Side-chain replacements in a minibinder against a YCII-related protein

The target is a YCII-related domain-containing protein from Hyphomicrobiales: MYVILLRFSSNKQAASSHMAGHNEWIRTGVADGVFLVVGSLQPQQGGAIIARGESREAIEQRVASDPFVREDVVRPEILEMSVNVVADSMAFLTENQAA

The starting design is a helical minibinder of 70 residues: SEEQEEYRKSLEIFLKMLEEMREKEGSSEDLERLYREIQEAVEKGVDEEEFDKILGEMWDINQAYIAASQ

In silico complex, binder last:
Amino acid sequence: MYVILLRFSSNKQAASSHMAGHNEWIRTGVADGVFLVVGSLQPQQGGAIIARGESREAIEQRVASDPFVREDVVRPEILEMSVNVVADSMAFLTENQAA
Amino acid sequence: SEEQEEYRKSLEIFLKMLEEMREKEGSSEDLERLYREIQEAVEKGVDEEEFDKILGEMWDINQAYIAASQ
């Protein structure tokens, strides 16, 4: 399971030019079943994504394809997290990722 | 300044995005508030902190649009 931080970077003023591509990237990650939660860091620091279901190498390649990452609008940080305790409604997070 | 001009250009692109969103999905209280906020920002100029606030709001409204289209 991954926590992905997308913090504003040196070219954040170009976000307006790349936001449509970033939105499509988000939509694809959700549709693929990889992005479970997508949100914004508070206060105004960029975005965060909770992801699962693929290898470290695969998630790194996926994040690198984000137009915001490619254009230095955001700088990514990928934290890998072992899932140890979950709320009852989130029991699926302890299931085999391949299943 | 060059920084101010880059912020202004970005804000103008955001206004166009909100206009397109309004046309396709209809208006909302949040959309119209953000639109007015950005119009004022274009007129008066913004510093980095104010730009970051607007960028964060654009981020949120675009993600709400994605959620609605899922």

The site includes a helical stretch of the target from K12 to R27, strand residues such as F8, V38, G39 and S40, and loop residues Q42 and Q44. The binder meets it with helices 1 and 3, placing its W59 against target F8, G46, G47, F68 and V74. Nothing here is measured: all structures and effects on binding are computed. Each trial modifies the reference, meaning the best design so far.

Trial 1. N62I and I66Q alter helix 3, where binder N62 touches target M19 and hydrogen-bonds to N23, and binder I66 lies against target N23 and I26. Predicted affinity is far lower. I62 cannot make the hydrogen bond, and Q66 leaves target N23 and I26 for R27. Either loss could be responsible.

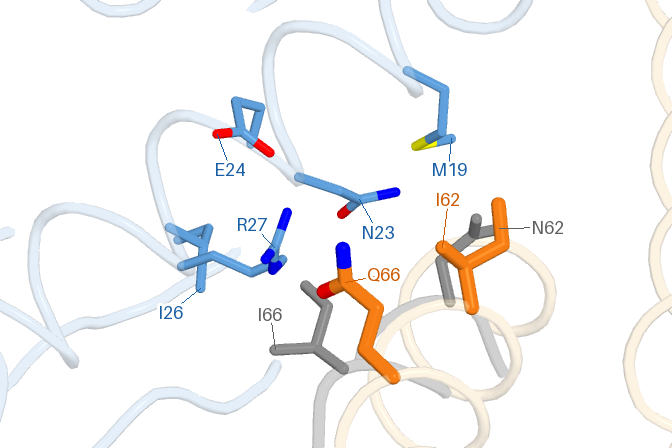
N62I and I66Q near target M19, N23, I26 and R27, with old side chains gray, new ones orange and target residues blue. Here and below, any dashes link polar atoms that lie close in one sampled model; the description keeps to bonds found in a majority of the models.

Trial 2. The replacements are M17I, Y35K, I66L and S69T. Binder M17 touches target M19, I66 touches target N23 and I26, S69 grazes target R27, and Y35 has no lasting contact. The variant ranks higher and becomes the reference. I17 adds target S16, L66 extends to target R27, and T69 hydrogen-bonds to that arginine. Fuller coverage of the target helix may explain the gain, though no replacement is isolated.

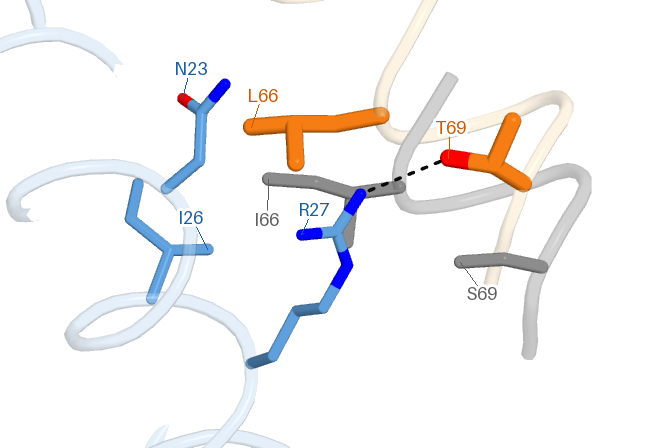
I66L and S69T beside target N23, I26 and R27.

Trial 3. L55E and L66V replace leucines that rest on target F8 and K12, and on target N23, I26 and R27, respectively. This design is expected to be a much weaker binder. E55 loses target F8, and the shorter V66 no longer reaches target R27. A carboxylate probably suits the aromatic surface poorly, even with a lysine nearby.

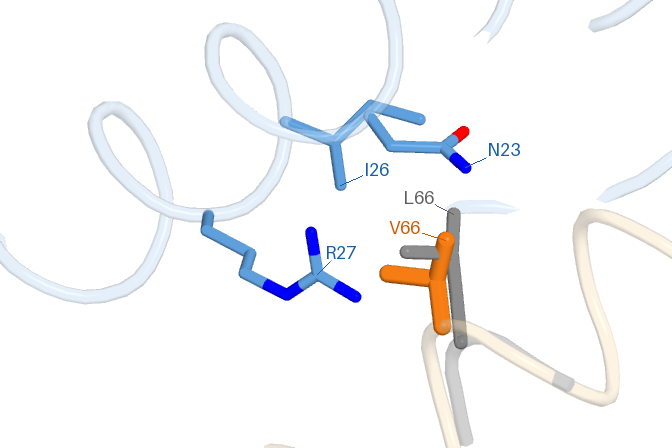
L66V beside target N23, I26 and R27.

Trial 4. Q4E, R22E and E50I change positions without steady target contact, while Q63L replaces a glutamine that brushes target I26 and V38 to S40. The ranking is about the same, so the reference stays. L63 settles against target G39 and S40, with no evident net benefit in this combination.

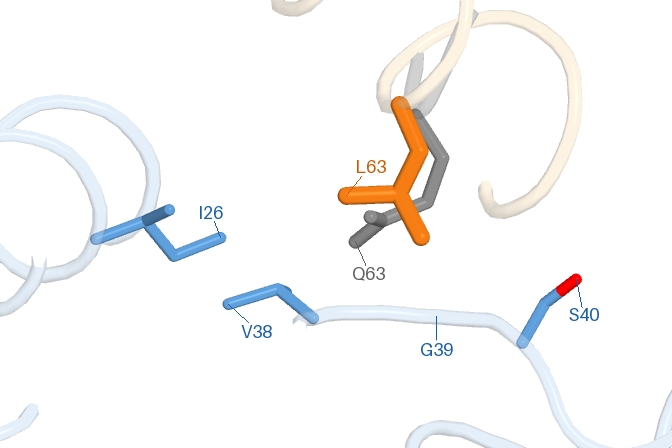
Q63L near target I26, V38, G39 and S40.

Trial 5. Y7T, I13N, E48D and L66E come together. Binder Y7 touches target Q13, I13 touches target S16, E48 pairs with target K12, and L66 covers target N23, I26 and R27. The variant comes out far behind in the prediction. D48 keeps the salt bridge, and N13 and E66 hydrogen-bond to target S16 and N23. However, T7 only skims target Q13, E66 gives up target I26 and R27, and binder T69 loses its hydrogen bond. The new polar contacts apparently cannot repay the lost packing.

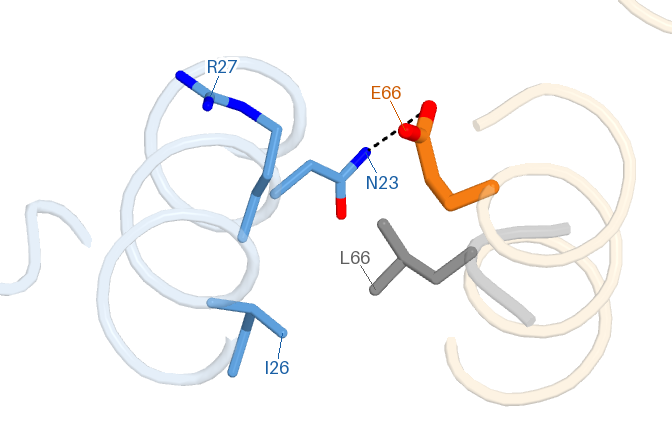
L66E beside target N23, I26 and R27.

Trial 6. E50T alters a position off the interface, and D60T removes an aspartate hydrogen-bonded to target S40 and Q42. Predicted affinity is essentially unchanged, and neither is kept. T60 makes only glancing contact, which suggests that these bonds add little, perhaps because water can substitute for them.

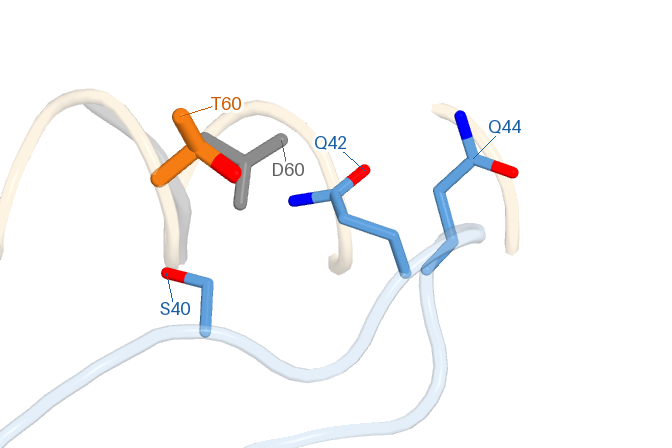
D60T near target S40, Q42 and Q44.

Trial 7. The replacements are I17H, D60K and N62Q. Binder I17 lies on target S16 and M19, D60 bonds to target S40 and Q42, and N62 touches target M19 and bonds to N23. The design ranks much lower. H17 loses target M19, and the hydrogen bonds from positions 60 and 62 disappear. Binder W59 also shifts from target F8, F68 and V74 toward M19 and H22. Displacing this large side chain from its hydrophobic partners is plausibly costly, but which replacement causes it is unclear.

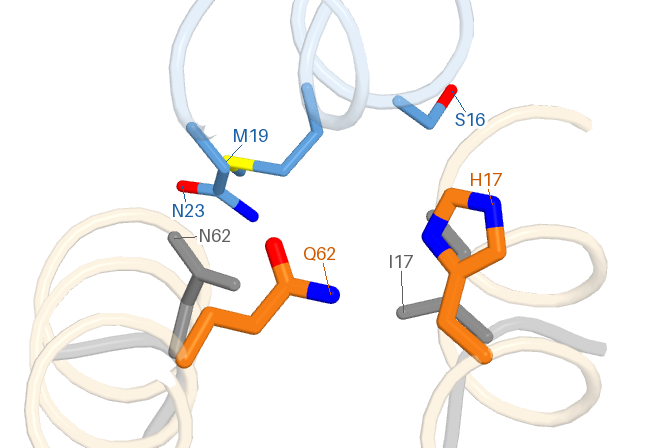
N62Q and I17H near target S16, M19 and N23.

Trial 8. M21Y replaces a methionine with no steady target contact, and Q63L again replaces the glutamine skimming target I26 and V38 to S40. The result is expected to be a stronger binder and becomes the reference. Y21 hydrogen-bonds to target N23, and L63 rests on target G39 and S40. Since Q63L brings no net gain in trial 4, Y21 may matter more, although the accompanying replacements differ.

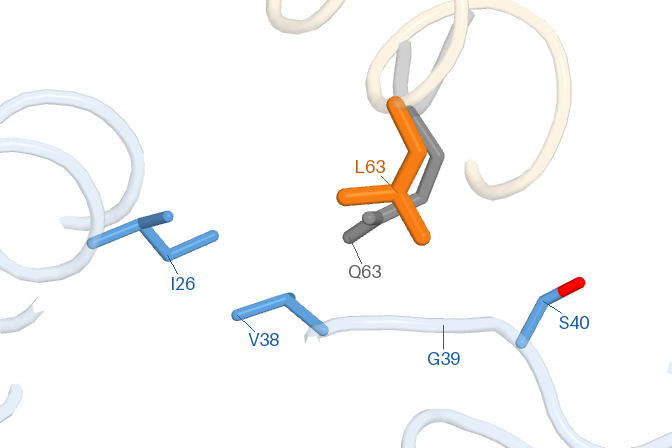
Q63L against the target surface at I26, V38, G39 and S40.

Trial 9. K44R lies away from the target, and L63E replaces the leucine on target G39 and S40. The variant comes out level in the prediction and is set aside. E63 still touches target G39 and hydrogen-bonds to the backbone of S40, possibly trading packing for a polar contact of similar worth.

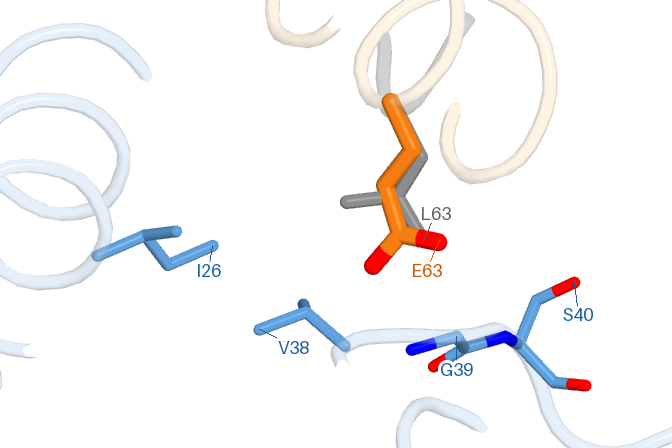
L63E near target I26, V38, G39 and S40.

Trial 10. E6K and Y21F replace residues hydrogen-bonded to target Q13 and N23, respectively. Predicted affinity scarcely moves, leaving the reference in place. Both bonds vanish, and F21 has no steady target contact. The tyrosine hydroxyl thus seems dispensable, and the contacts do not explain any benefit from the ring itself.

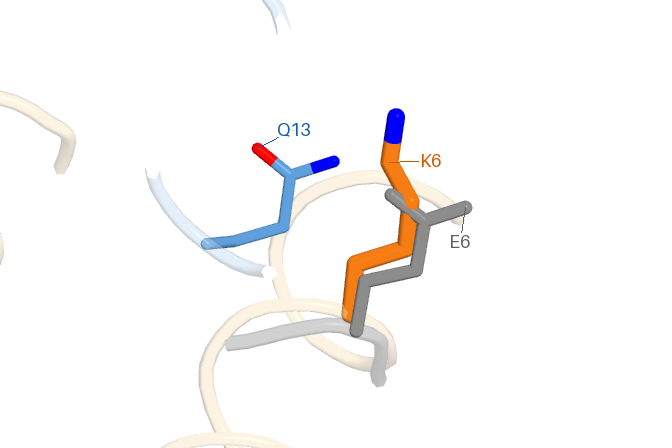
E6K beside target Q13.

Trial 11. F14H replaces a ring lying on target A15 and S16, and T69D a threonine hydrogen-bonded to target R27. The design ranks far lower. H14 retains the same partners and D69 forms a salt bridge with the arginine, while binder L63 loses target S40. These contacts hardly explain so large a drop; stripping water from more polar side chains may be the cost.

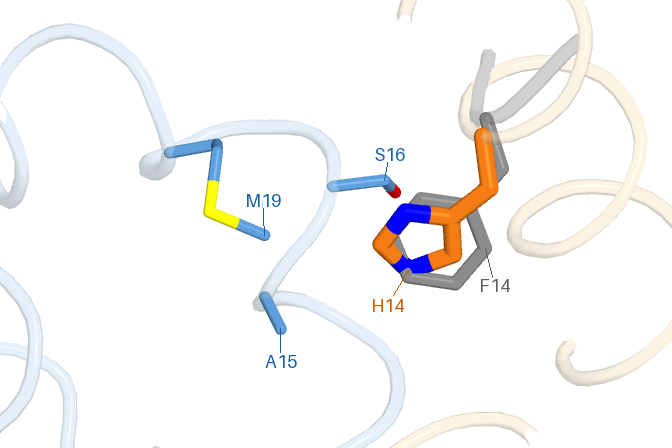
F14H near target A15, S16 and M19.

Trial 12. In S10Q and I13D, the original serine hydrogen-bonds to target S16 and the backbone of Q13, and the isoleucine rests on target S16. A much weaker binder is expected. Both new residues hydrogen-bond to target S16, and Q10 also reaches target A14, but binder E6 and Y7 lose target Q13 and binder F14 loses target A15. The longer glutamine may unseat helix 1, or the aspartate may be unfavorable here.

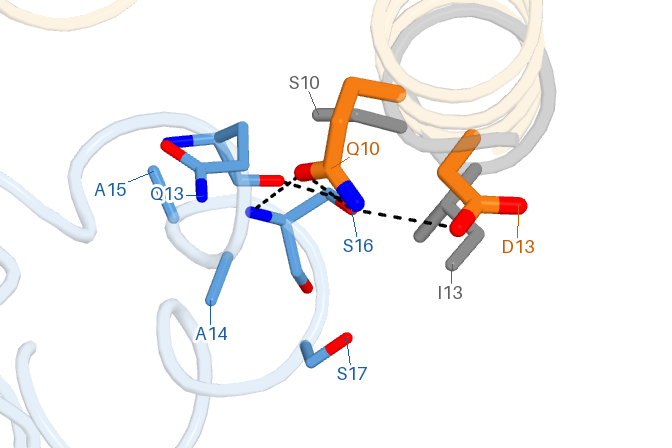
S10Q and I13D along target Q13 to S17.

Trial 13. L55F replaces the leucine on target F8 and K12, and Y65L a tyrosine that grazes target R27. Predicted affinity is much lower. F55 additionally reaches target A15 and V73, but L65 has no steady contact and binder Y21 loses its bond to target N23. The ring may be too bulky for this space, although Y65L could also contribute.

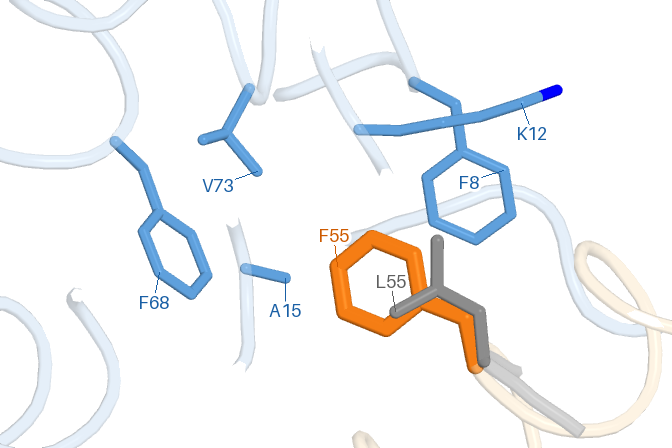
L55F among target F8, K12, A15, F68 and V73.

Trial 14. The replacements are E3Q, I13K and L63Y. Binder E3 has no steady contact, I13 touches target S16, and L63 touches target G39 and S40. The variant comes out ahead in the prediction, and all three are carried forward. Q3 brushes target Q13, and K13 keeps target S16 while hydrogen-bonding to S17. Y63 spreads over target V38 to S40 and hydrogen-bonds to H22. Both K13 and Y63 add a polar bond without sacrificing packing, a plausible shared basis for the gain.

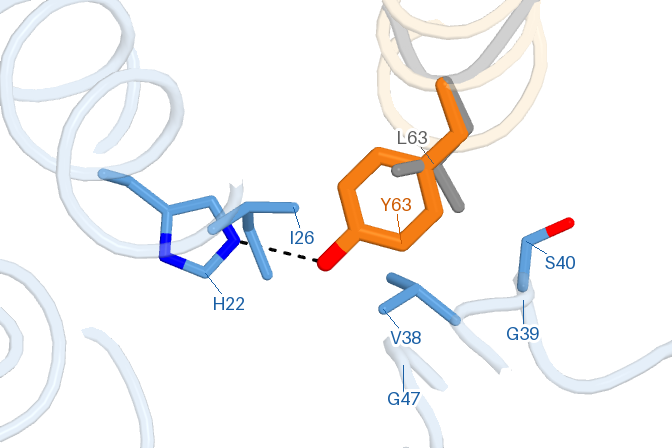
L63Y near target H22, I26, V38, G39 and S40.

Trial 15. K13F replaces the lysine that touches target S16 and bonds to S17, and E57V a glutamate just reaching target Q44. The design falls far behind in the prediction. F13 lies on both serines without a hydrogen bond, and V57 meets target Q44. Binder F14, I17 and Y21 lose target A15, M19 and N23, respectively, suggesting that the rigid ring disturbs the seating of helix 1.

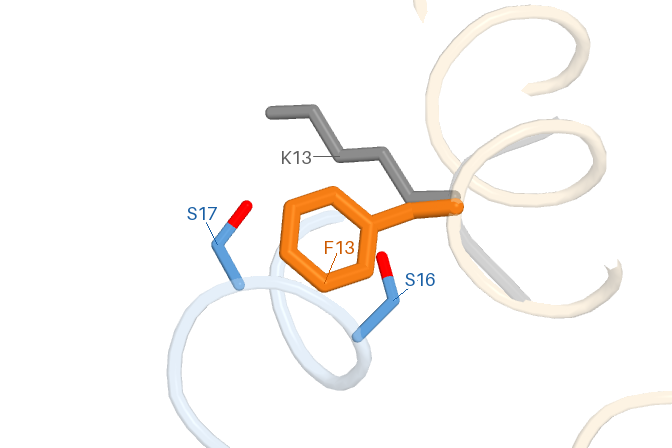
K13F beside target S16 and S17.

Trial 16. F14Y, Y21M, I61V and Y63L are combined. Binder F14 touches target A15 and S16, Y21 bonds to target N23, I61 has no steady contact, and Y63 covers target V38 to S40 and bonds to H22. The variant ranks lower and is not adopted. Y14 loses target A15, M21 has no steady contact, and L63 retains only target G39. The decline fits a role for the tyrosines at 21 and 63, without separating them from the other replacements.

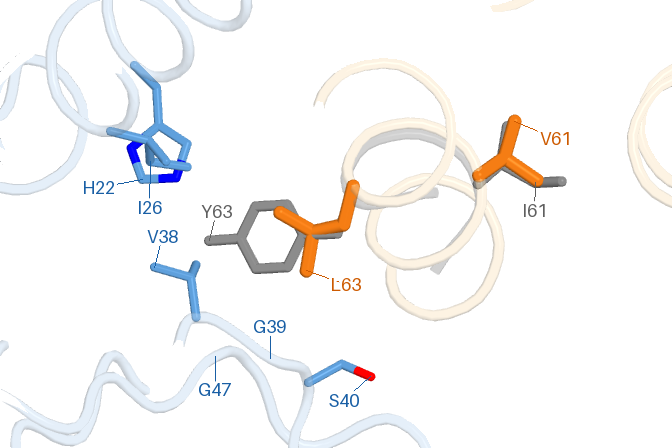
Y63L and I61V near target H22, I26, V38, G39 and S40.

The best design is that of trial 14, which carries E3Q, I13K, M17I, M21Y, Y35K, Q63Y, I66L and S69T. It ranks far higher than the start, and its interface is predicted with confidence.

Its sequence is: SEQQEEYRKSLEKFLKILEEYREKEGSSEDLERLKREIQEAVEKGVDEEEFDKILGEMWDINYAYLAATQ

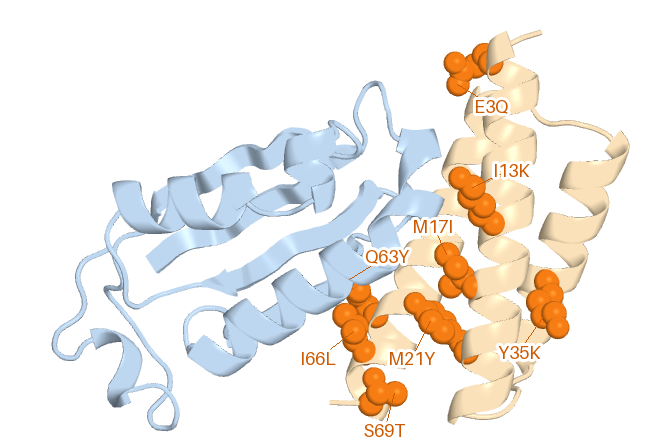
The final complex, with the target pale blue, the binder pale orange and side chains that differ from the start as orange spheres.

For this target, the predictions favor a hydrophobic center on binder helix 3, with W59 against target F8, F68 and V74 and leucine at 55 beside target F8. Binder E48 and D52 pair with target K12, though neither charge is tested by removal. Further along, the favored residues are asparagine at 62 for target N23, tyrosine at 63 for target H22 and V38 to S40, leucine at 66 for target I26 and R27, and threonine at 69 for target R27. On helix 1 they are a small serine at 10, lysine at 13 for target S16 and S17, phenylalanine at 14, isoleucine at 17 for target M19, and an aromatic residue at 21.

Because replacements come in groups, the cautions are tentative. The predictions disfavor designs with a polar or shorter residue at 66, glutamate or phenylalanine at 55, histidine at 14 or 17, any tested substitute for N62, or asparagine, aspartate or phenylalanine at 13. The hydrogen bonds from binder positions 6, 21 and 60 appear expendable, and new polar contacts look most useful when the surrounding packing is preserved.